The starting design was a 65-residue minibinder with three helices, set against an RNA 2',3'-cyclic phosphodiesterase from Bacillaceae. Every structure and binding effect described here was predicted by computer rather than measured.

Target sequence: MSAHYFLGFHADITVREKAVQMQHKLQAADYFRHLTGPQDFHVTLLFLGGWVQGRREKLWTQLQDKQLPAFSLTFSRYAVFGRSERPRVLFLRPDPEGALDEIYQTVIREAARLDFPVPARGYHPHLTLAKKAGKRPFPEPVYGDMEPVTMPVQKLTLYKVRPESNPRYQAEKTIDLGERR

Starting binder: MLSPEDIEVKAEAKQKIKEAMKMSRKEAREELELLKEYLESNYLENGMDDILDLIDERIDKLEKQ

Predicted starting complex, target first:
Amino acid sequence: MSAHYFLGFHADITVREKAVQMQHKLQAADYFRHLTGPQDFHVTLLFLGGWVQGRREKLWTQLQDKQLPAFSLTFSRYAVFGRSERPRVLFLRPDPEGALDEIYQTVIREAARLDFPVPARGYHPHLTLAKKAGKRPFPEPVYGDMEPVTMPVQKLTLYKVRPESNPRYQAEKTIDLGERR
Amino acid sequence: MLSPEDIEVKAEAKQKIKEAMKMSRKEAREELELLKEYLESNYLENGMDDILDLIDERIDKLEKQ
Repeated sequence: MSAHYFLGFHADITVREKAVQMQHKLQAADYFRHLTGPQDFHVTLLFLGGWVQGRREKLWTQLQDKQLPAFSLTFSRYAVFGRSERPRVLFLRPDPEGALDEIYQTVIREAARLDFPVPARGYHPHLTLAKKAGKRPFPEPVYGDMEPVTMPVQKLTLYKVRPESNPRYQAEKTIDLGERR
Repeated sequence: MLSPEDIEVKAEAKQKIKEAMKMSRKEAREELELLKEYLESNYLENGMDDILDLIDERIDKLEKQ
């Protein structure tokens, strides 16, 4: 009954292809039980979960009026989260981007006005390559630089989570990002 | 180490796992996957490994049974 949603940014074809190459290069299937599918690469902005539909819809409408800026993301590093010997998540980390931080602050401010329980910790954008720790210990350390890849970010997307589906994340609505007025 | 918010989130997650395991096999799997997405999106870096491991164990059990 309760569907889960998040706001985020879809990977373009160039980042998608690099993400697949990195999954192979890092042998992600040997150390993680689930690889992100090629149609599922994204960067989450705010996970809304099962937040009530009327409030979610009102947030979406308000964001359409905010003239949120387009920007670019560059991925030049990969890393892991979780226990150091058996990490849970392998991801690409985007380089710092002020426009993304500005969009995040705008979104959490509007969500808070609608009583969304914004997490107290900060925003740590990432593009997940793989998750769910495998049986083999991850070689230590598995993090580092990668050949940089850049994508334009021109749309903010509302995704519905479909856990049993492939692709897992269904784009339901989009806002075109653009110049400030 | 763990903030009060992190402790409360873990307790709520444990309760949600208990409730999910009372559902049908398909419903339980979906609820656990959604709970995992929530935790991974919002709390991955701060001491959630134990609860995420528990969720994965329960999903694995449902898939094998």

The binder's second helix lay across the target's strands, with binder Leu34 against target His4, Val161 and Pro163, and binder Glu37, Tyr38 and Ser41 around target Phe47. The following loop reached target Phe81. The acidic third helix faced the target's Arg33, Arg83, Arg88 and Lys132, while the first helix touched the target loop bearing Ala120 and Arg121.

Round 1 tried D6E, which was predicted to improve binding. In the first helix, Asp6 had formed a salt bridge with target Arg121. Glu6 kept the bridge and also packed against the arginine, probably because its extra methylene gave it more reach. Elsewhere, binder Asn42 gained a hydrogen bond to the backbone of target Phe47, while binder Asp50 lost its bridge to target Arg83. This design became the incumbent.

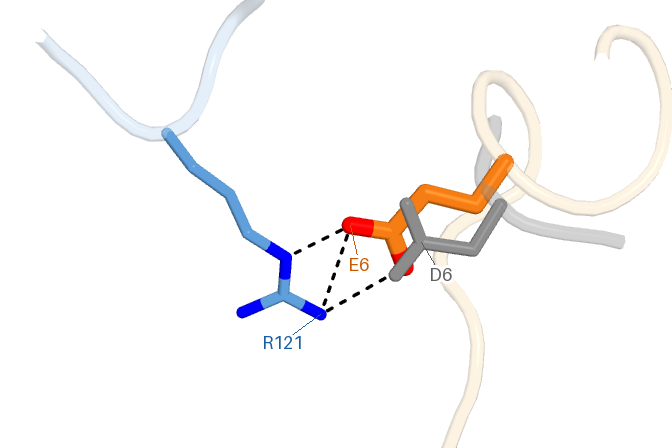
D6E beside target Arg121, with the old side chain in gray, the new one in orange and target residues in blue. Here and below, any dashes link polar atoms that lie close in one sampled model; some don't hold up in repeat predictions, and the text doesn't count them.

The swap in round 2, L44P, was predicted to stabilize the complex. Leu44, in the loop after the second helix, had rested on target Phe81, and Pro44 touched both Phe81 and target His124. Proline restricts the backbone and sits well against aromatic rings, and either property may have helped. The backbone of binder Met1 also picked up a hydrogen bond to target Arg121. Pro44 was carried forward.

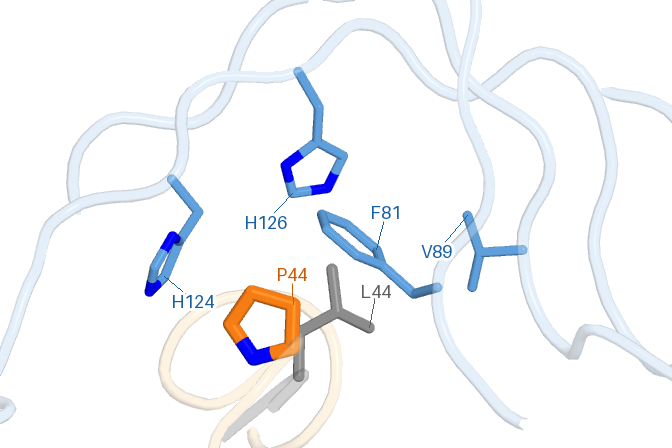
L44P with target Phe81, Val89, His124 and His126.

Y38D, in round 3, was predicted to impair binding severely. Asp38 still touched target Phe47, as Tyr38 had from the second helix, but binder Asn42 lost both its packing and its hydrogen bond there. A short, charged side chain is costly to shield from water and was probably a poor cover for a phenyl ring. The incumbent kept Tyr38.

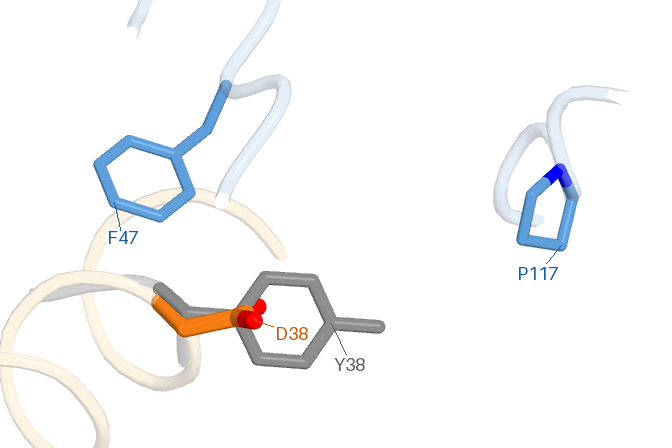
Y38D with target Phe47 and Pro117.

Round 4 combined E31Y, N46Q and E63D, and the set was predicted to destabilize the complex. In the second helix, Tyr31 packed on target Met1, which Glu31 had only grazed. Loop residue Asn46 had brushed target Arg121 and His124, and third-helix Glu63 had brushed target Arg33, but neither replacement held a lasting contact. The hydrogen bonds from binder Met1 and Asn42 also disappeared. No single swap could be blamed, and all were dropped.

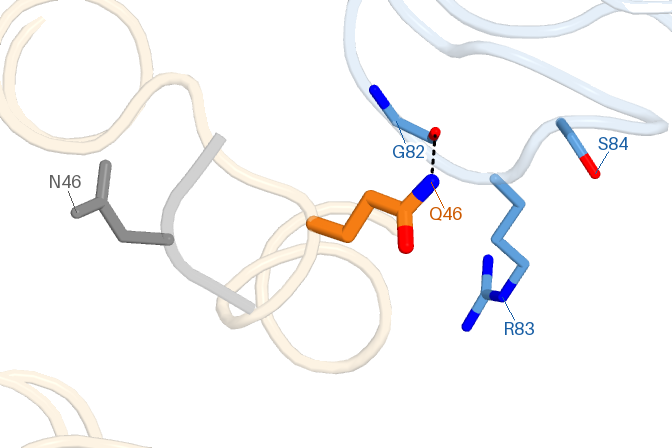
N46Q near target Gly82, Arg83 and Ser84, with the old binder laid onto the new pose.

Round 5 made the swap E5D, which was predicted to leave binding essentially unchanged. Both first-helix acids packed on target Ala120 and hydrogen-bonded to its backbone, so the shorter one apparently reached far enough. Glu5 stayed.

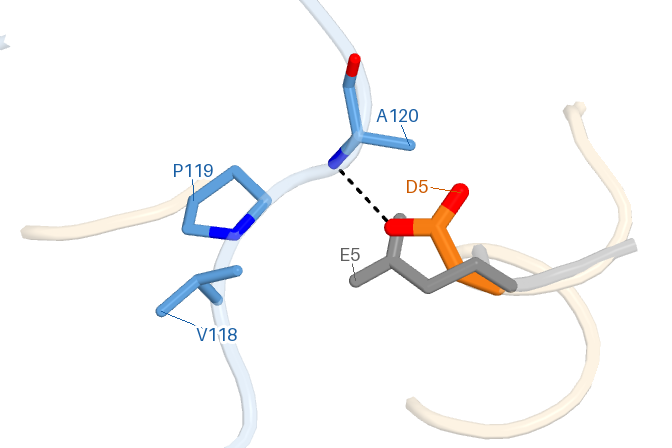
E5D with target Val118, Pro119 and Ala120.

In round 6, E37K was predicted to destabilize the complex greatly. From the second helix, Glu37 had packed on target Phe47 and Tyr169, hydrogen-bonded to that tyrosine, and formed salt bridges with target Lys131 and Arg168. The variant could not be placed reliably, so the contacts of Lys37 were unknown. Reversing the charge plausibly turned attraction into repulsion, and the swap was discarded.

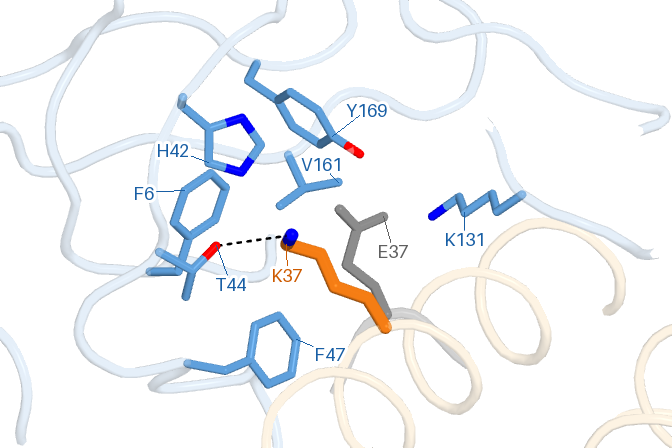
E37K with target residues including Phe47, Lys131 and Tyr169.

K36L followed in round 7, with little predicted effect on binding. Lysine and leucine alike only skimmed target Lys132 from the second helix. That target lysine traded a salt bridge with binder Asp60 for one with binder Glu33, suggesting that it had interchangeable partners. The incumbent stood.

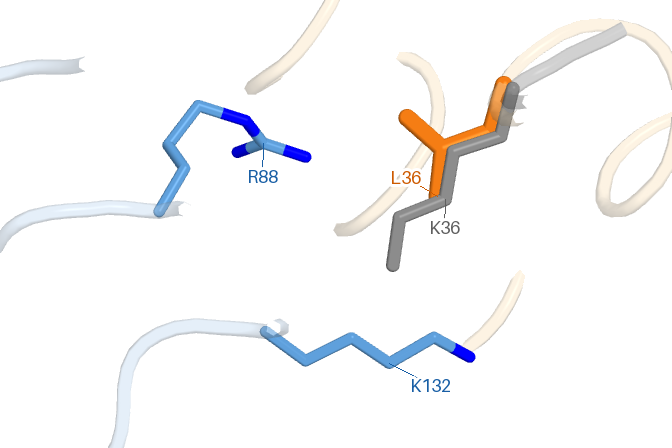
K36L with target Arg88 and Lys132.

Round 8 tested D56A, and the complex was predicted to be about as stable as before. Third-helix Asp56 had lain against target Lys132, whereas Ala56 made no persistent contact. The lysine again left binder Asp60, pairing with binder Glu33 and Glu63, which may have compensated. Asp56 was retained.

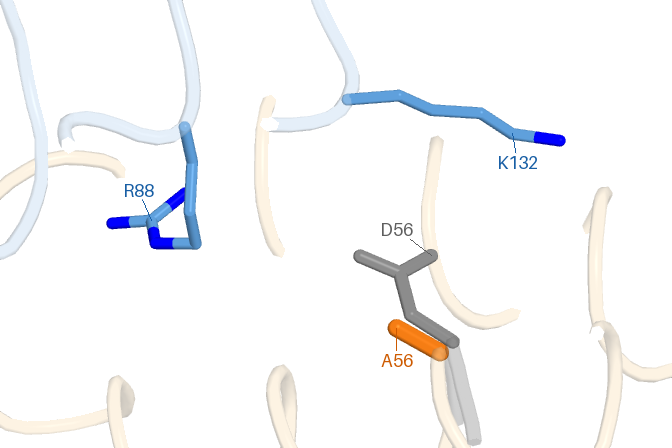
D56A with target Arg88 and Lys132.

P44M, the swap of round 9, was predicted to impair binding. Met44 kept the contact with target Phe81 and reached target Phe91 and His126, but gave up target His124. Since proline had also outdone leucine, the loop seemed to benefit more from a compact, rigid residue than from a longer hydrophobic one. Pro44 remained.

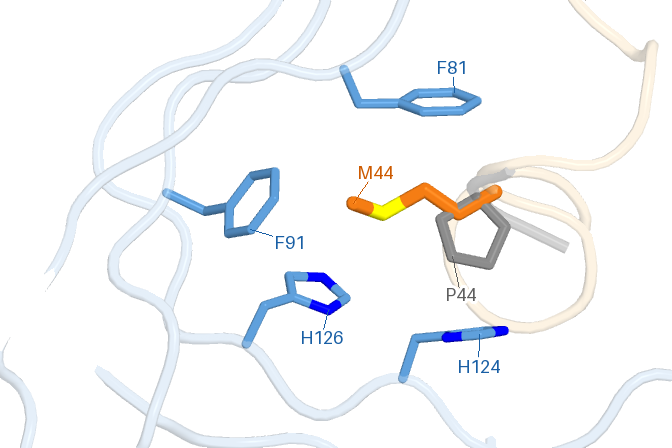
P44M with target Phe81, Phe91, His124 and His126.

Round 10 brought together K26R, E30I and Y38M, which were jointly predicted to improve binding. All lay in the second helix. Lys26 had had no regular partner, but Arg26 formed a salt bridge with target Glu164. Binder Glu30 had sat close to that same acid, and Ile30 removed the like-charge pairing while packing on target Pro163 and Glu164. Met38 took over the tyrosine's contact with target Phe47. Better charge matching was a plausible explanation, although no swap was tested alone. All three entered the incumbent.

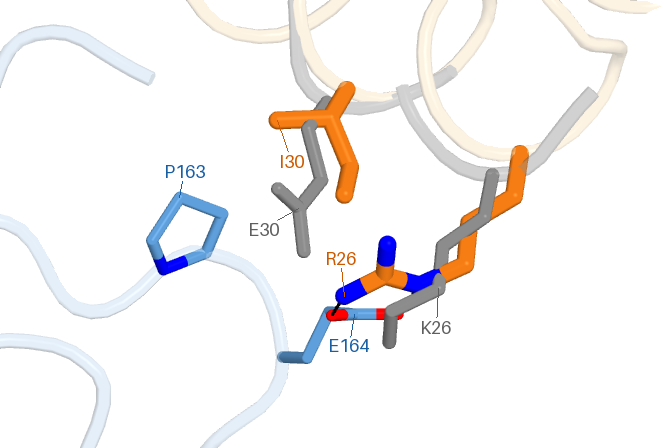
E30I and K26R with target Pro163 and Glu164.

For E45N, in round 11, binding was predicted to hold roughly steady. Asn45 packed on target Phe81 like the glutamate before it and added target His124. The negative charge at this loop position appeared dispensable, but the swap was not adopted.

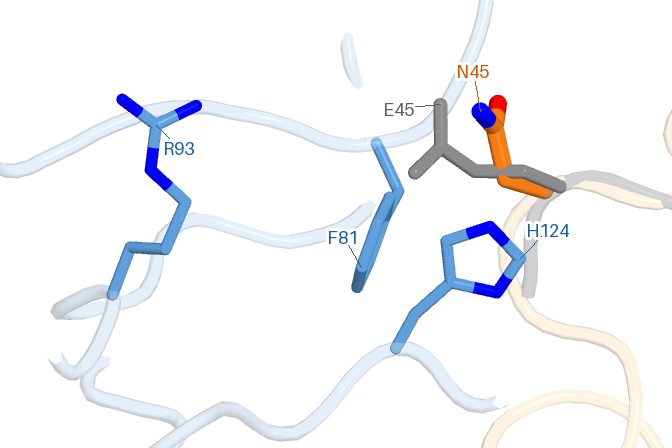
E45N with target Phe81, Arg93 and His124.

Round 12 tried D56E, which was predicted neither to stabilize nor to destabilize the complex appreciably. In this incumbent, Asp56 bridged to target Arg88 and packed on target Lys132, while Glu56 merely brushed the lysine. As with alanine, the lost contacts seemed to matter little, perhaps because other binder acids lay nearby. Asp56 stayed.

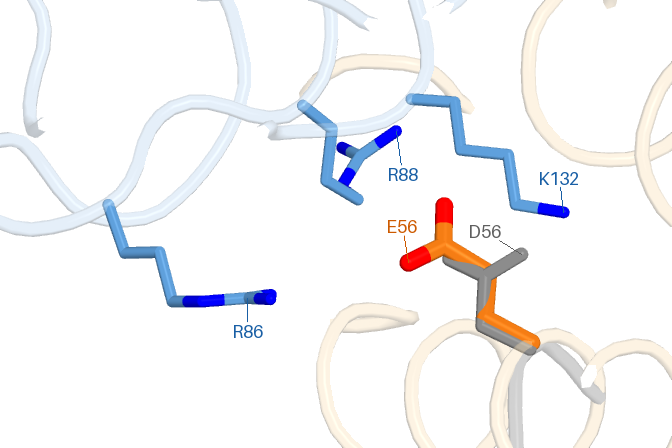
D56E with target Arg86, Arg88 and Lys132.

E6D, M38F and Y43F made up round 13 and together were predicted to impair binding sharply. Asp6 lost the salt bridge to target Arg121, Phe38 still packed on target Phe47, and loop residue 43 shifted from target Pro119 to Arg121. Binder Met1 and Asn42 lost their hydrogen bonds, and binder Ile30 left target Pro163. Shortening residue 6 undid the swap of round 1 and may have contributed, but the effects could not be separated. None was kept.

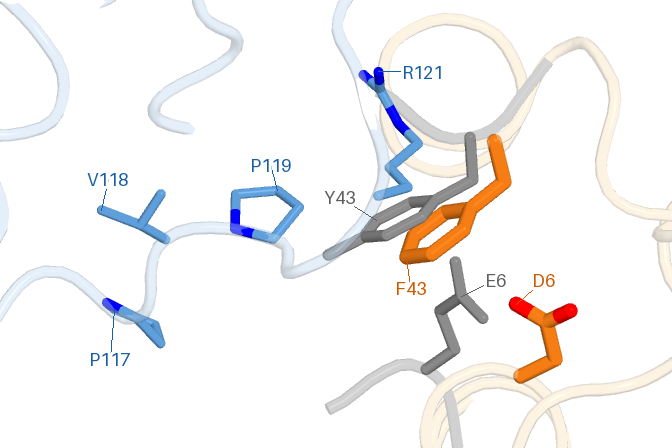
Y43F and E6D with target Pro117, Val118, Pro119 and Arg121.

In round 14, D60F was predicted to make little difference to binding. Third-helix Asp60 had bridged to target Lys132, and Phe60 found no stable partner. Binder Glu33 once more took up the lysine, possibly offsetting the loss. The incumbent was unchanged.

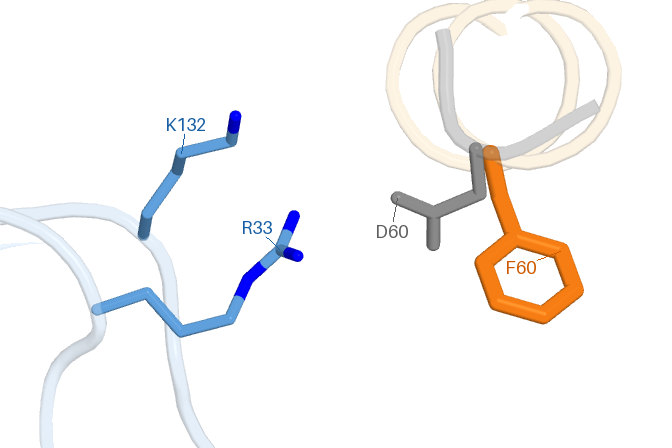
D60F with target Arg33 and Lys132.

Round 15 grouped E5D, D49Y and L52Q, with no clear predicted change in the stability of the complex. Asp5 preserved the hydrogen bond to target Ala120. In the third helix, Tyr49 gave up the aspartate's salt bridge and hydrogen bond to target Arg88, stayed against target Arg83, and gained packing and a backbone hydrogen bond at target Gly82. Gln52 lay on target Arg88 as leucine had. Gains and losses may have cancelled, and the set was left out.

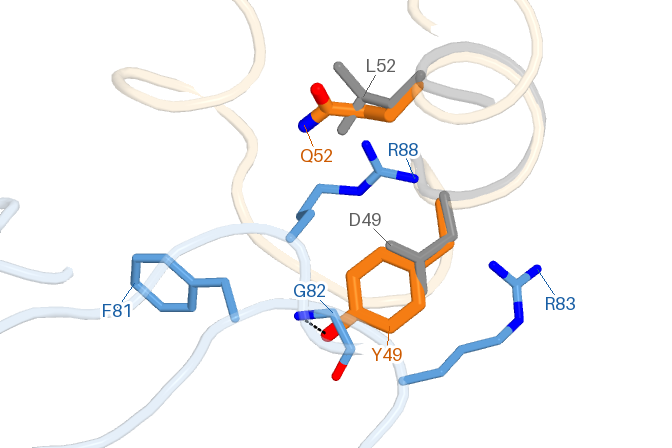
D49Y and L52Q with target Phe81, Gly82, Arg83 and Arg88.

The best design was the incumbent from round 10, carrying D6E, K26R, E30I, Y38M and L44P. It was predicted to bind far better than the starting design, through a confidently modelled interface.

Final binder: MLSPEEIEVKAEAKQKIKEAMKMSRREARIELELLKEMLESNYPENGMDDILDLIDERIDKLEKQ

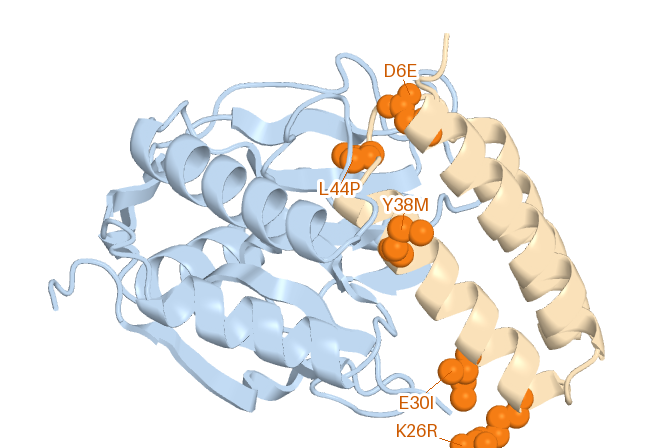
The final complex, with the target in pale blue, the binder in pale orange and the side chains that differ from the start as orange spheres.

Overall, the predictions favored a binder anchored by its second helix, with Glu37 in the basic and aromatic site around target Lys131, Arg168 and Tyr169, and an uncharged side chain such as Met38 on target Phe47. Binder Leu34 packed in the middle of this face but was never varied. Near target Pro163 and Glu164, they favored binder Arg26 and Ile30, with support only as a set with Met38. They also preferred a rigid Pro44 against target Phe81 and His124, and the longer acid Glu6 for target Arg121. The acidic third helix complemented a basic target surface, yet tolerated individual changes at 56 and 60. The choices to avoid, by these predictions, were lysine at binder position 37, aspartate at 38, and a long, flexible replacement for the proline at 44.